A phenylalanine juts from a helix of the phage XkdN-like protein of Desulfosporosinus, in the middle of a greasy strip of leucines, isoleucines and other phenylalanines. Charged and polar side chains line the edges. The starting design, a 72-residue minibinder, laid two helices along this strip.

The target sequence, which may be one domain of the protein: MLPVIYKLDQDRTLKLGFRGIARLEKVFGANVDKWNLKELSFEQIAEILAEALRREIPDITADKVMDLVDDYSDINTAIKKTFECINETFGKNEETAVEKSQTTPPEVVN

The starting binder: QSESSGESFEERRRKLRAYFKEALEYTLKKLEKTKRRLKRSKDPASRRILENEISALETWAEAFRKSIVALA

Predicted starting complex, target first:
Amino acid sequence: MLPVIYKLDQDRTLKLGFRGIARLEKVFGANVDKWNLKELSFEQIAEILAEALRREIPDITADKVMDLVDDYSDINTAIKKTFECINETFGKNEETAVEKSQTTPPEVVN
Amino acid sequence: QSESSGESFEERRRKLRAYFKEALEYTLKKLEKTKRRLKRSKDPASRRILENEISALETWAEAFRKSIVALA
Repeated sequence: MLPVIYKLDQDRTLKLGFRGIARLEKVFGANVDKWNLKELSFEQIAEILAEALRREIPDITADKVMDLVDDYSDINTAIKKTFECINETFGKNEETAVEKSQTTPPEVVN
Repeated sequence: QSESSGESFEERRRKLRAYFKEALEYTLKKLEKTKRRLKRSKDPASRRILENEISALETWAEAFRKSIVALA
């Protein structure tokens, strides 16, 4: 249920949702589980982030996203935010947060 | 039995989680291979490229680990 915040020129709320996923699946020509997630190109990352930013920046494009990342961020952070958006869309938190107030995943290897 | 053309949300999540697990395994193998190449490389420009690739692969692996947990 946590919003995905990406600090760019200002703090931006990213929201992908299933409608955003459906649009991206048409753009990529493949379902999300076939996007070759282990080898996404920078343009594909920018396309995903552009879709996630459209609520705040209606005329956003992938090229503008790359400019924002270059100016205010870095590619590693952009990768992290991309997957945070996908996780927010498909994760259980969006469906029924009410019944589980505290289910912390046990480990992330640092 | 007939298969529906639409997938339920849980079916999509399960398939995506399995794909993240495969992506993580691939990325970790590539990370090990790249680290071995770095140990053998003497050319400074090649070493810098390999170090940048290792940093990127570590970022990808961490993202996949988080996705696997989030989609549990």

In the starting model, that central residue, the target's Phe83, met binder Phe20 from the first helix and Trp60, Ala63 and Phe64 from the second. Farther along, binder Phe9, Arg12, Leu16 and Leu71 gathered around the target's Phe90. All structures here were computer-generated, and the effects on binding were predicted from them, not measured.

## Arg12, Arg65 and Val69

The first candidate combined three binder mutations: arginine 12 to serine, arginine 65 to lysine and valine 69 to tyrosine. It was predicted to bind far more weakly than the starting design.

Arg12, on the first helix, had formed a salt bridge with the target's Glu25 and rested against its Phe90, while the other two residues, on the second helix, had no lasting contact. Serine is short and uncharged, so losing the bridge is a plausible cause. However, the candidate could not be placed reliably on the target, and no mutation was tried alone. All three were dropped.

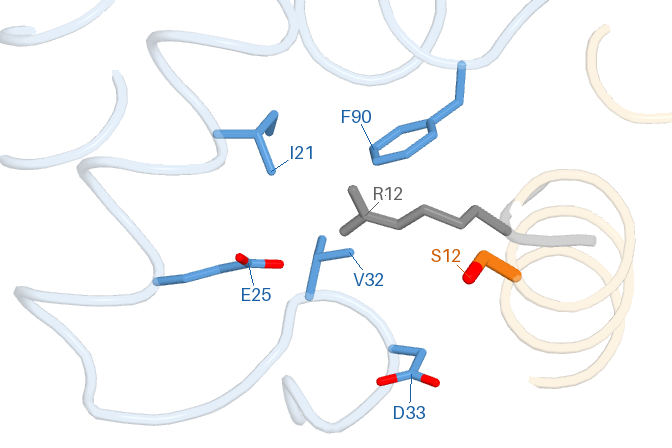
Arginine 12 to serine near the target's Glu25 and Phe90, with the old side chain in gray, the new one in orange and target residues in blue. These views use one predicted model apiece and draw its polar contacts as dashes; only those that persist from model to model count as bonds in the text.

## Tyr19 on the first helix

Changing tyrosine 19 to glycine made predicted binding far tighter. The tyrosine had lain against the target's Asp33 and Leu37 and hydrogen-bonded to the Leu37 backbone, whereas glycine only grazed Leu37.

Lost contacts do not explain a gain. Perhaps the bulky ring had kept the helix from settling comfortably against the target. This candidate became the best design so far.

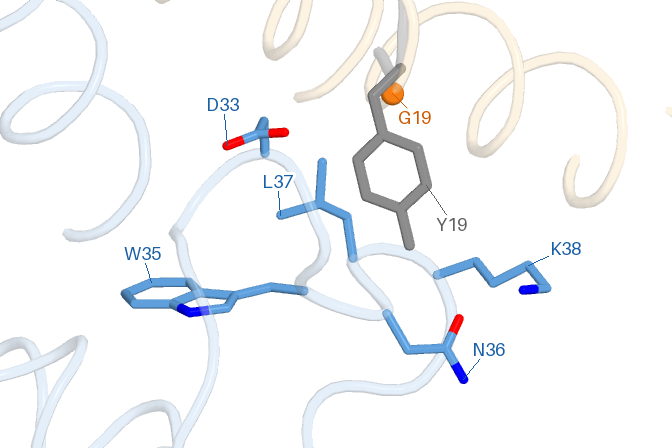
Tyrosine 19 to glycine, beside the target's Asp33, Leu37 and Lys38.

## An aromatic ring at position 13

With arginine 13 to tryptophan, the binder was predicted to bind far more weakly. In the best design so far, this first-helix arginine leaned on the target's Phe90 and hydrogen-bonded to its backbone. The mutant gave no trustworthy bound arrangement. A rigid ring may be unable to reproduce the reach of arginine's flexible, polar tip, and Arg13 stayed.

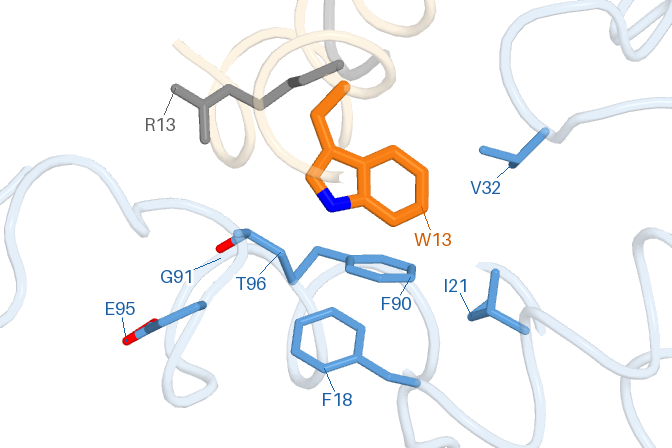
Arginine 13 to tryptophan, with target residues including Phe18, Phe90 and Gly91.

## Methionine at position 13

Mutating arginine 13 to methionine weakened predicted binding, though less severely. Methionine still touched the target's Phe90 but could not donate the backbone hydrogen bond. Elsewhere, binder Arg12 gained a salt bridge to the target's Asp33 and left Phe90, and binder Phe20 lost the target's Ile86, among other shifts. Both replacements suggest that a greasy side chain alone was not enough here, and arginine was kept.

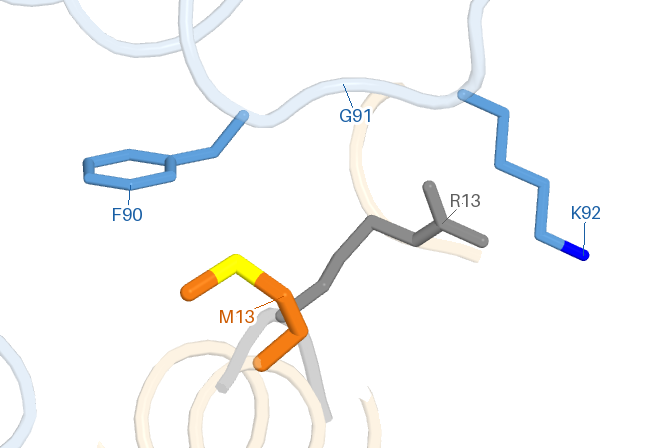
Arginine 13 to methionine, next to the target's Phe90, Gly91 and Lys92.

## A charge at position 16

The candidate carrying leucine 16 to lysine was predicted to bind much more weakly and was discarded. Leu16 had reached from the first helix to the target's Val32 and Phe90, both nonpolar. Lysine left the binder without a dependable placement, probably because burying a charge among such neighbors costs it favorable interactions with water.

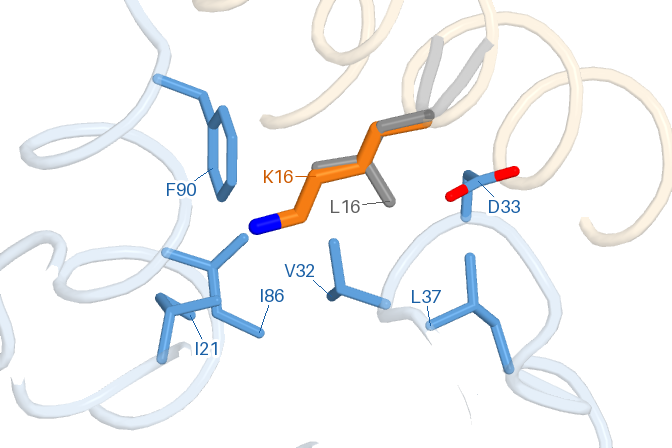
Leucine 16 to lysine, overlaid on the earlier design's pose, near the target's Val32, Asp33 and Phe90.

## Glutamine at position 23

Alanine 23 to glutamine brought a large drop in predicted binding strength. The first-helix alanine had sat against the target's Lys38. Glutamine kept that contact, touched the target's Asn36 and hydrogen-bonded to the backbone of its Trp35, Leu37 and Lys38.

Meanwhile, binder Trp60 picked up the target's Leu37 and Lys38, and binder Phe20 lost the target's Ile86. The longer side chain may have nudged the binder out of position. New hydrogen bonds also need not pay for themselves, since they replace bonds to water. Alanine remained.

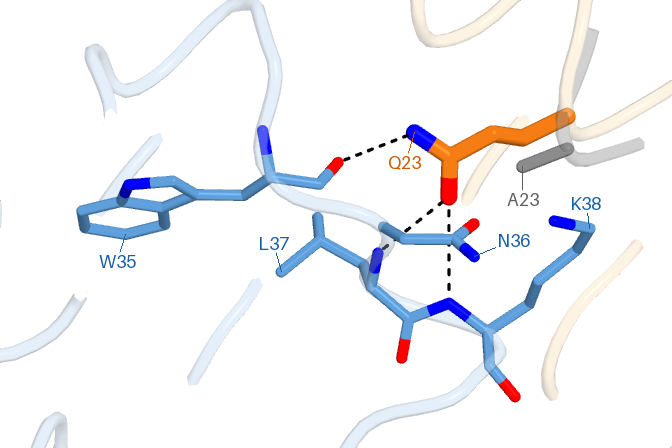
Alanine 23 to glutamine, alongside the target's Trp35, Asn36, Leu37 and Lys38.

## An aromatic ring at position 70

Near the end of the second helix, alanine 70 to phenylalanine gave a candidate expected to bind more weakly. Alanine had touched the target's Asn87, and the ring extended to its Glu88 and Gly91 as well. These offer little nonpolar surface, and binder Phe20 and Ala63 lost their respective contacts with the target's Ile86 and Phe83. Contact at the rim seems to have come at the center's expense, and the mutation was left behind.

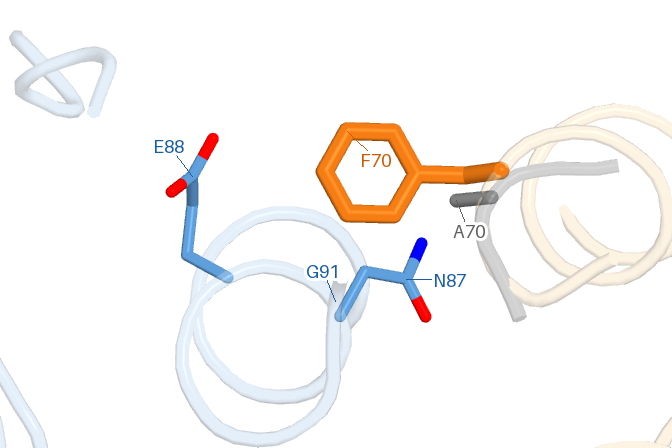
Alanine 70 to phenylalanine, by the target's Asn87, Glu88 and Gly91.

## Thr59 on the second helix

Predicted binding was weaker after threonine 59 to serine. Threonine had rested on the target's Asn76 and Lys80, but serine, a methyl group smaller, reached only Asn76. Binder Ala63 also lost touch with the target's Phe83. That methyl probably helped seat this stretch of helix, and threonine was retained.

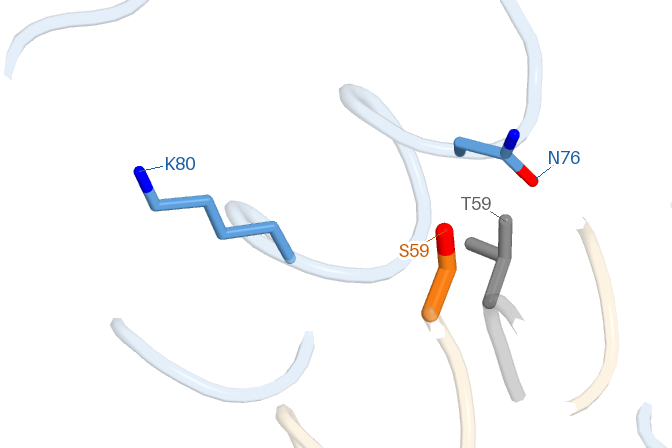
Threonine 59 to serine, with the target's Asn76 and Lys80.

## Ser67 on the second helix

Swapping serine 67 to leucine produced a binder predicted to bind far more weakly. The serine had hydrogen-bonded to the target's Asn87, and with leucine no convincing complex emerged. Leucine cannot make that bond and needs more room, either of which could account for the result. Ser67 stayed.

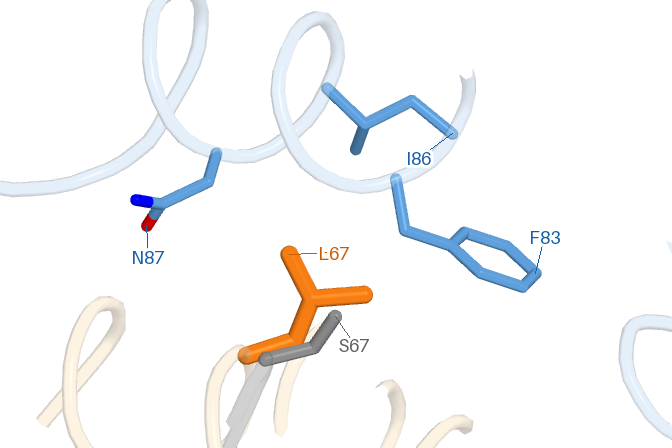
Serine 67 to leucine, near the target's Phe83, Ile86 and Asn87.

## A hydroxyl at position 70

Alanine 70 to serine left predicted binding about the same. Serine sat against the target's Asn87 just as alanine had, and its hydroxyl added no new bond. Taken with the phenylalanine result, this suggests that small size mattered more than polarity here. The best design so far kept its alanine.

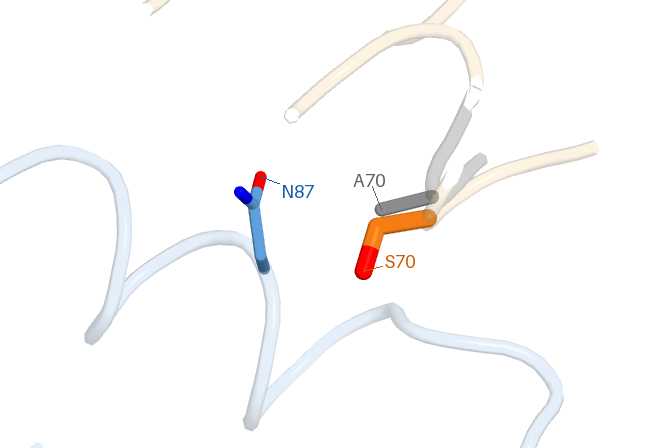
Alanine 70 to serine, beside the target's Asn87.

## Phe64 on the second helix

The phenylalanine 64 to tyrosine candidate was predicted to bind more weakly. The original ring touched the target's Leu37, Lys38 and Phe83. Tyrosine held on to Leu37 and Phe83 and added a hydrogen bond to the Leu37 backbone, but lost Lys38. The bond may not have repaid the cost of fitting a hydroxyl into a largely nonpolar spot, and the mutation was not kept.

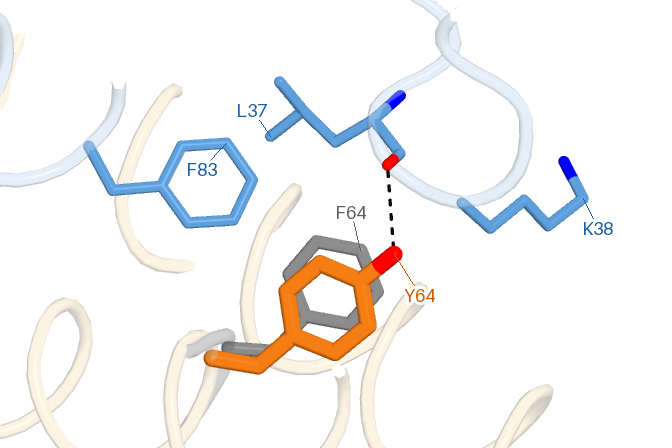
Phenylalanine 64 to tyrosine, among the target's Leu37, Lys38 and Phe83.

## Ser4, Lys15 and Trp60

Serine 4 to asparagine, lysine 15 to leucine and tryptophan 60 to phenylalanine came together, in a candidate predicted to bind more tightly.

Position 4, in a loop, had no stable contact before or after. On the first helix, Leu15 lay against the target's Asp33 as lysine had. On the second, Phe60 kept tryptophan's contacts with the target's Leu40, Ile79 and Phe83. The gains appeared nearby, where binder Ser55 hydrogen-bonded to the target's Asn76 and binder Thr59 met the target's Ile79.

A smaller ring might have let the second helix settle closer, but the credit cannot be assigned to any one mutation. All three were carried forward in the new best design so far.

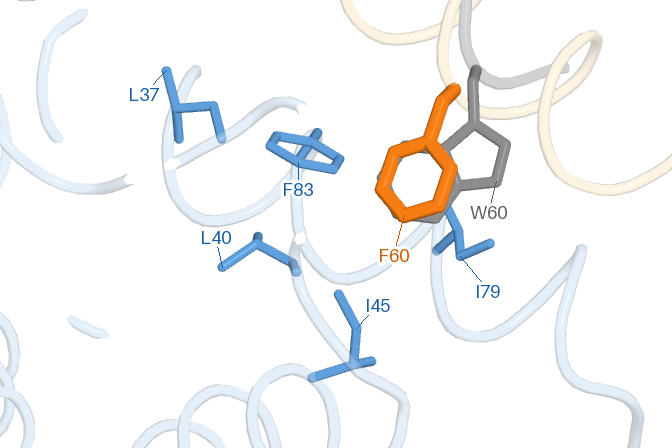
Tryptophan 60 to phenylalanine, with target residues including Leu40, Ile79 and Phe83.

## The binder's first residue

Shortening glutamine 1 to asparagine made no appreciable difference to predicted binding. Neither side chain engaged the target consistently from the tip of the opening loop, and the mutation was not adopted.

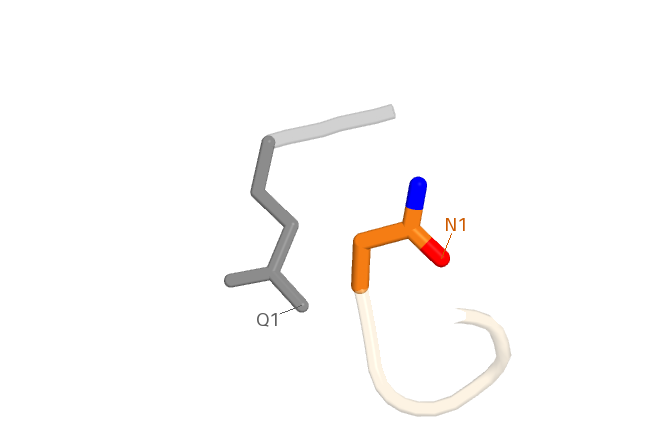
Glutamine 1 to asparagine, with the old binder overlaid on the new pose and no target residue close enough to draw.

## Leucine at position 23

After alanine 23 to leucine, the binder was expected to bind far more weakly. Alanine by now nestled against the target's Leu37 and Lys38, and the leucine version could not be positioned with any certainty. Polar glutamine and nonpolar leucine had both fared badly, which points to a shortage of space. Alanine was kept again.

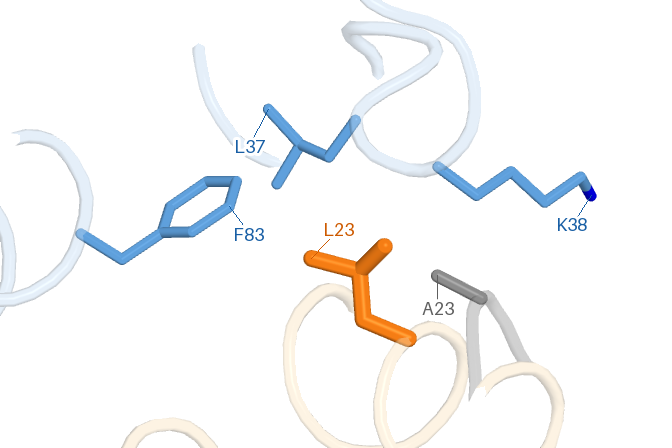
Alanine 23 to leucine, near the target's Leu37, Lys38 and Phe83.

## Ser2 in the opening loop

Serine 2 to asparagine was essentially neutral for predicted binding. This loop position made no persistent contact with the target in either form, and the best design so far was unchanged.

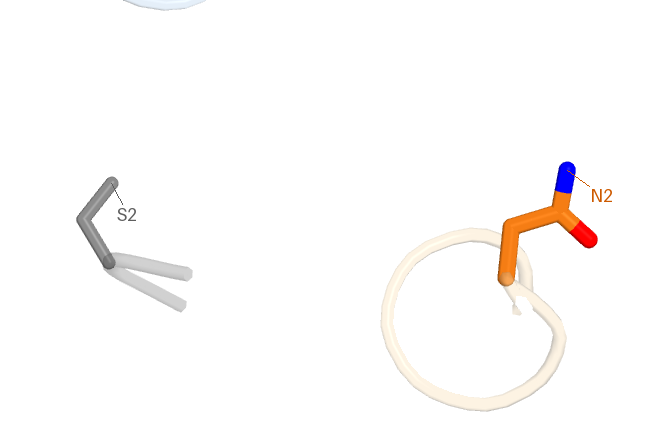
Serine 2 to asparagine, with the old binder superimposed on the new pose and no target residue within drawing range.

## Ala56 on the second helix

With alanine 56 to isoleucine, the candidate was predicted to bind more tightly. Alanine had only brushed the target's Asn76 and Ile79, while isoleucine reached its Ile75. Binder Leu16 also regained contact with the target's Asp33. The larger side chain apparently had both room to spare and a nonpolar partner within reach. This became the best design so far.

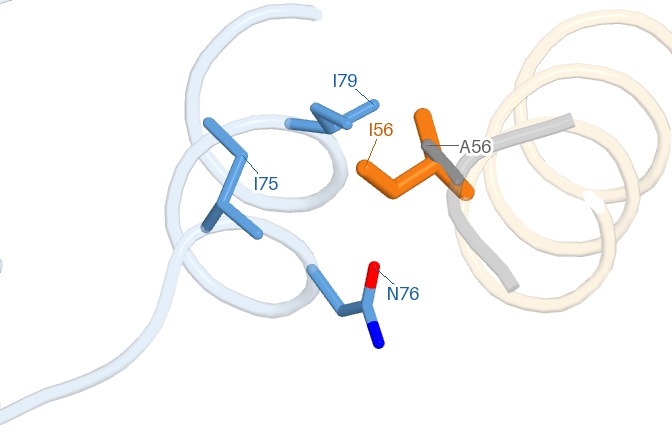
Alanine 56 to isoleucine, facing the target's Ile75, Asn76 and Ile79.

## Thr27 on the first helix

Predicted binding hardly moved with threonine 27 to valine. The two side chains have similar shapes, and each merely skimmed the target's Lys38. Binder Arg13 recovered contact with the target's Phe90, to no evident benefit, and threonine stayed.

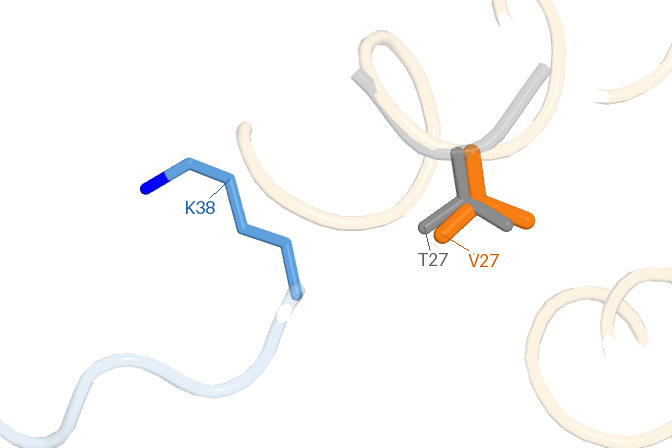
Threonine 27 to valine, beside the target's Lys38.

## What the target favored

The overall best was the candidate that introduced Ile56, and it was predicted to bind far more tightly than the start, with a confidently modelled interface. It carried serine 4 to asparagine, lysine 15 to leucine, tyrosine 19 to glycine, alanine 56 to isoleucine and tryptophan 60 to phenylalanine.

Its sequence: QSENSGESFEERRRLLRAGFKEALEYTLKKLEKTKRRLKRSKDPASRRILENEISILETFAEAFRKSIVALA

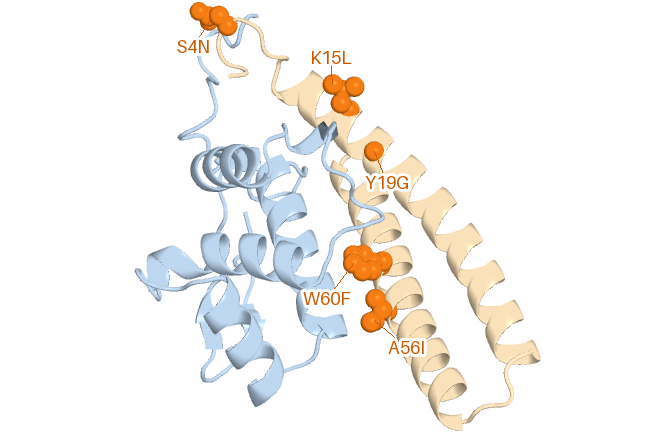
The whole final complex, with the target in pale blue, the binder in pale orange and side chains that differ from the start as orange spheres.

The predictions favored a nonpolar center, with binder Phe20, Phe60, Ala63 and Phe64 around the target's Phe83. Binder Phe9, Leu16 and Leu71 covered the target's Phe90 at one end, and binder Ile56 met the target's Ile75 at the other. Positions 9, 20, 63 and 71 were never mutated, so their roles rest on modelled contacts alone.

Polar partners lined the edges. Binder Arg12 paired with the target's Glu25, Tyr26 with its Glu39, Ser55 and Thr59 with its Asn76, and Ser67 with its Asn87. Arginine was preferred at binder position 13, although it made no lasting contact in the final model. Small residues suited several other binder positions: glycine at 19, alanine at 23, and alanine or serine at 70.

In the binder, the predictions argued against a positive charge at 16, a hydroxyl on the ring at 64, the loss of threonine's methyl at 59, and added bulk at 23, 67 or 70. They favored a larger side chain where it reached nonpolar surface, as at 56, and did not reward extra contacts that came with a loss of existing packing.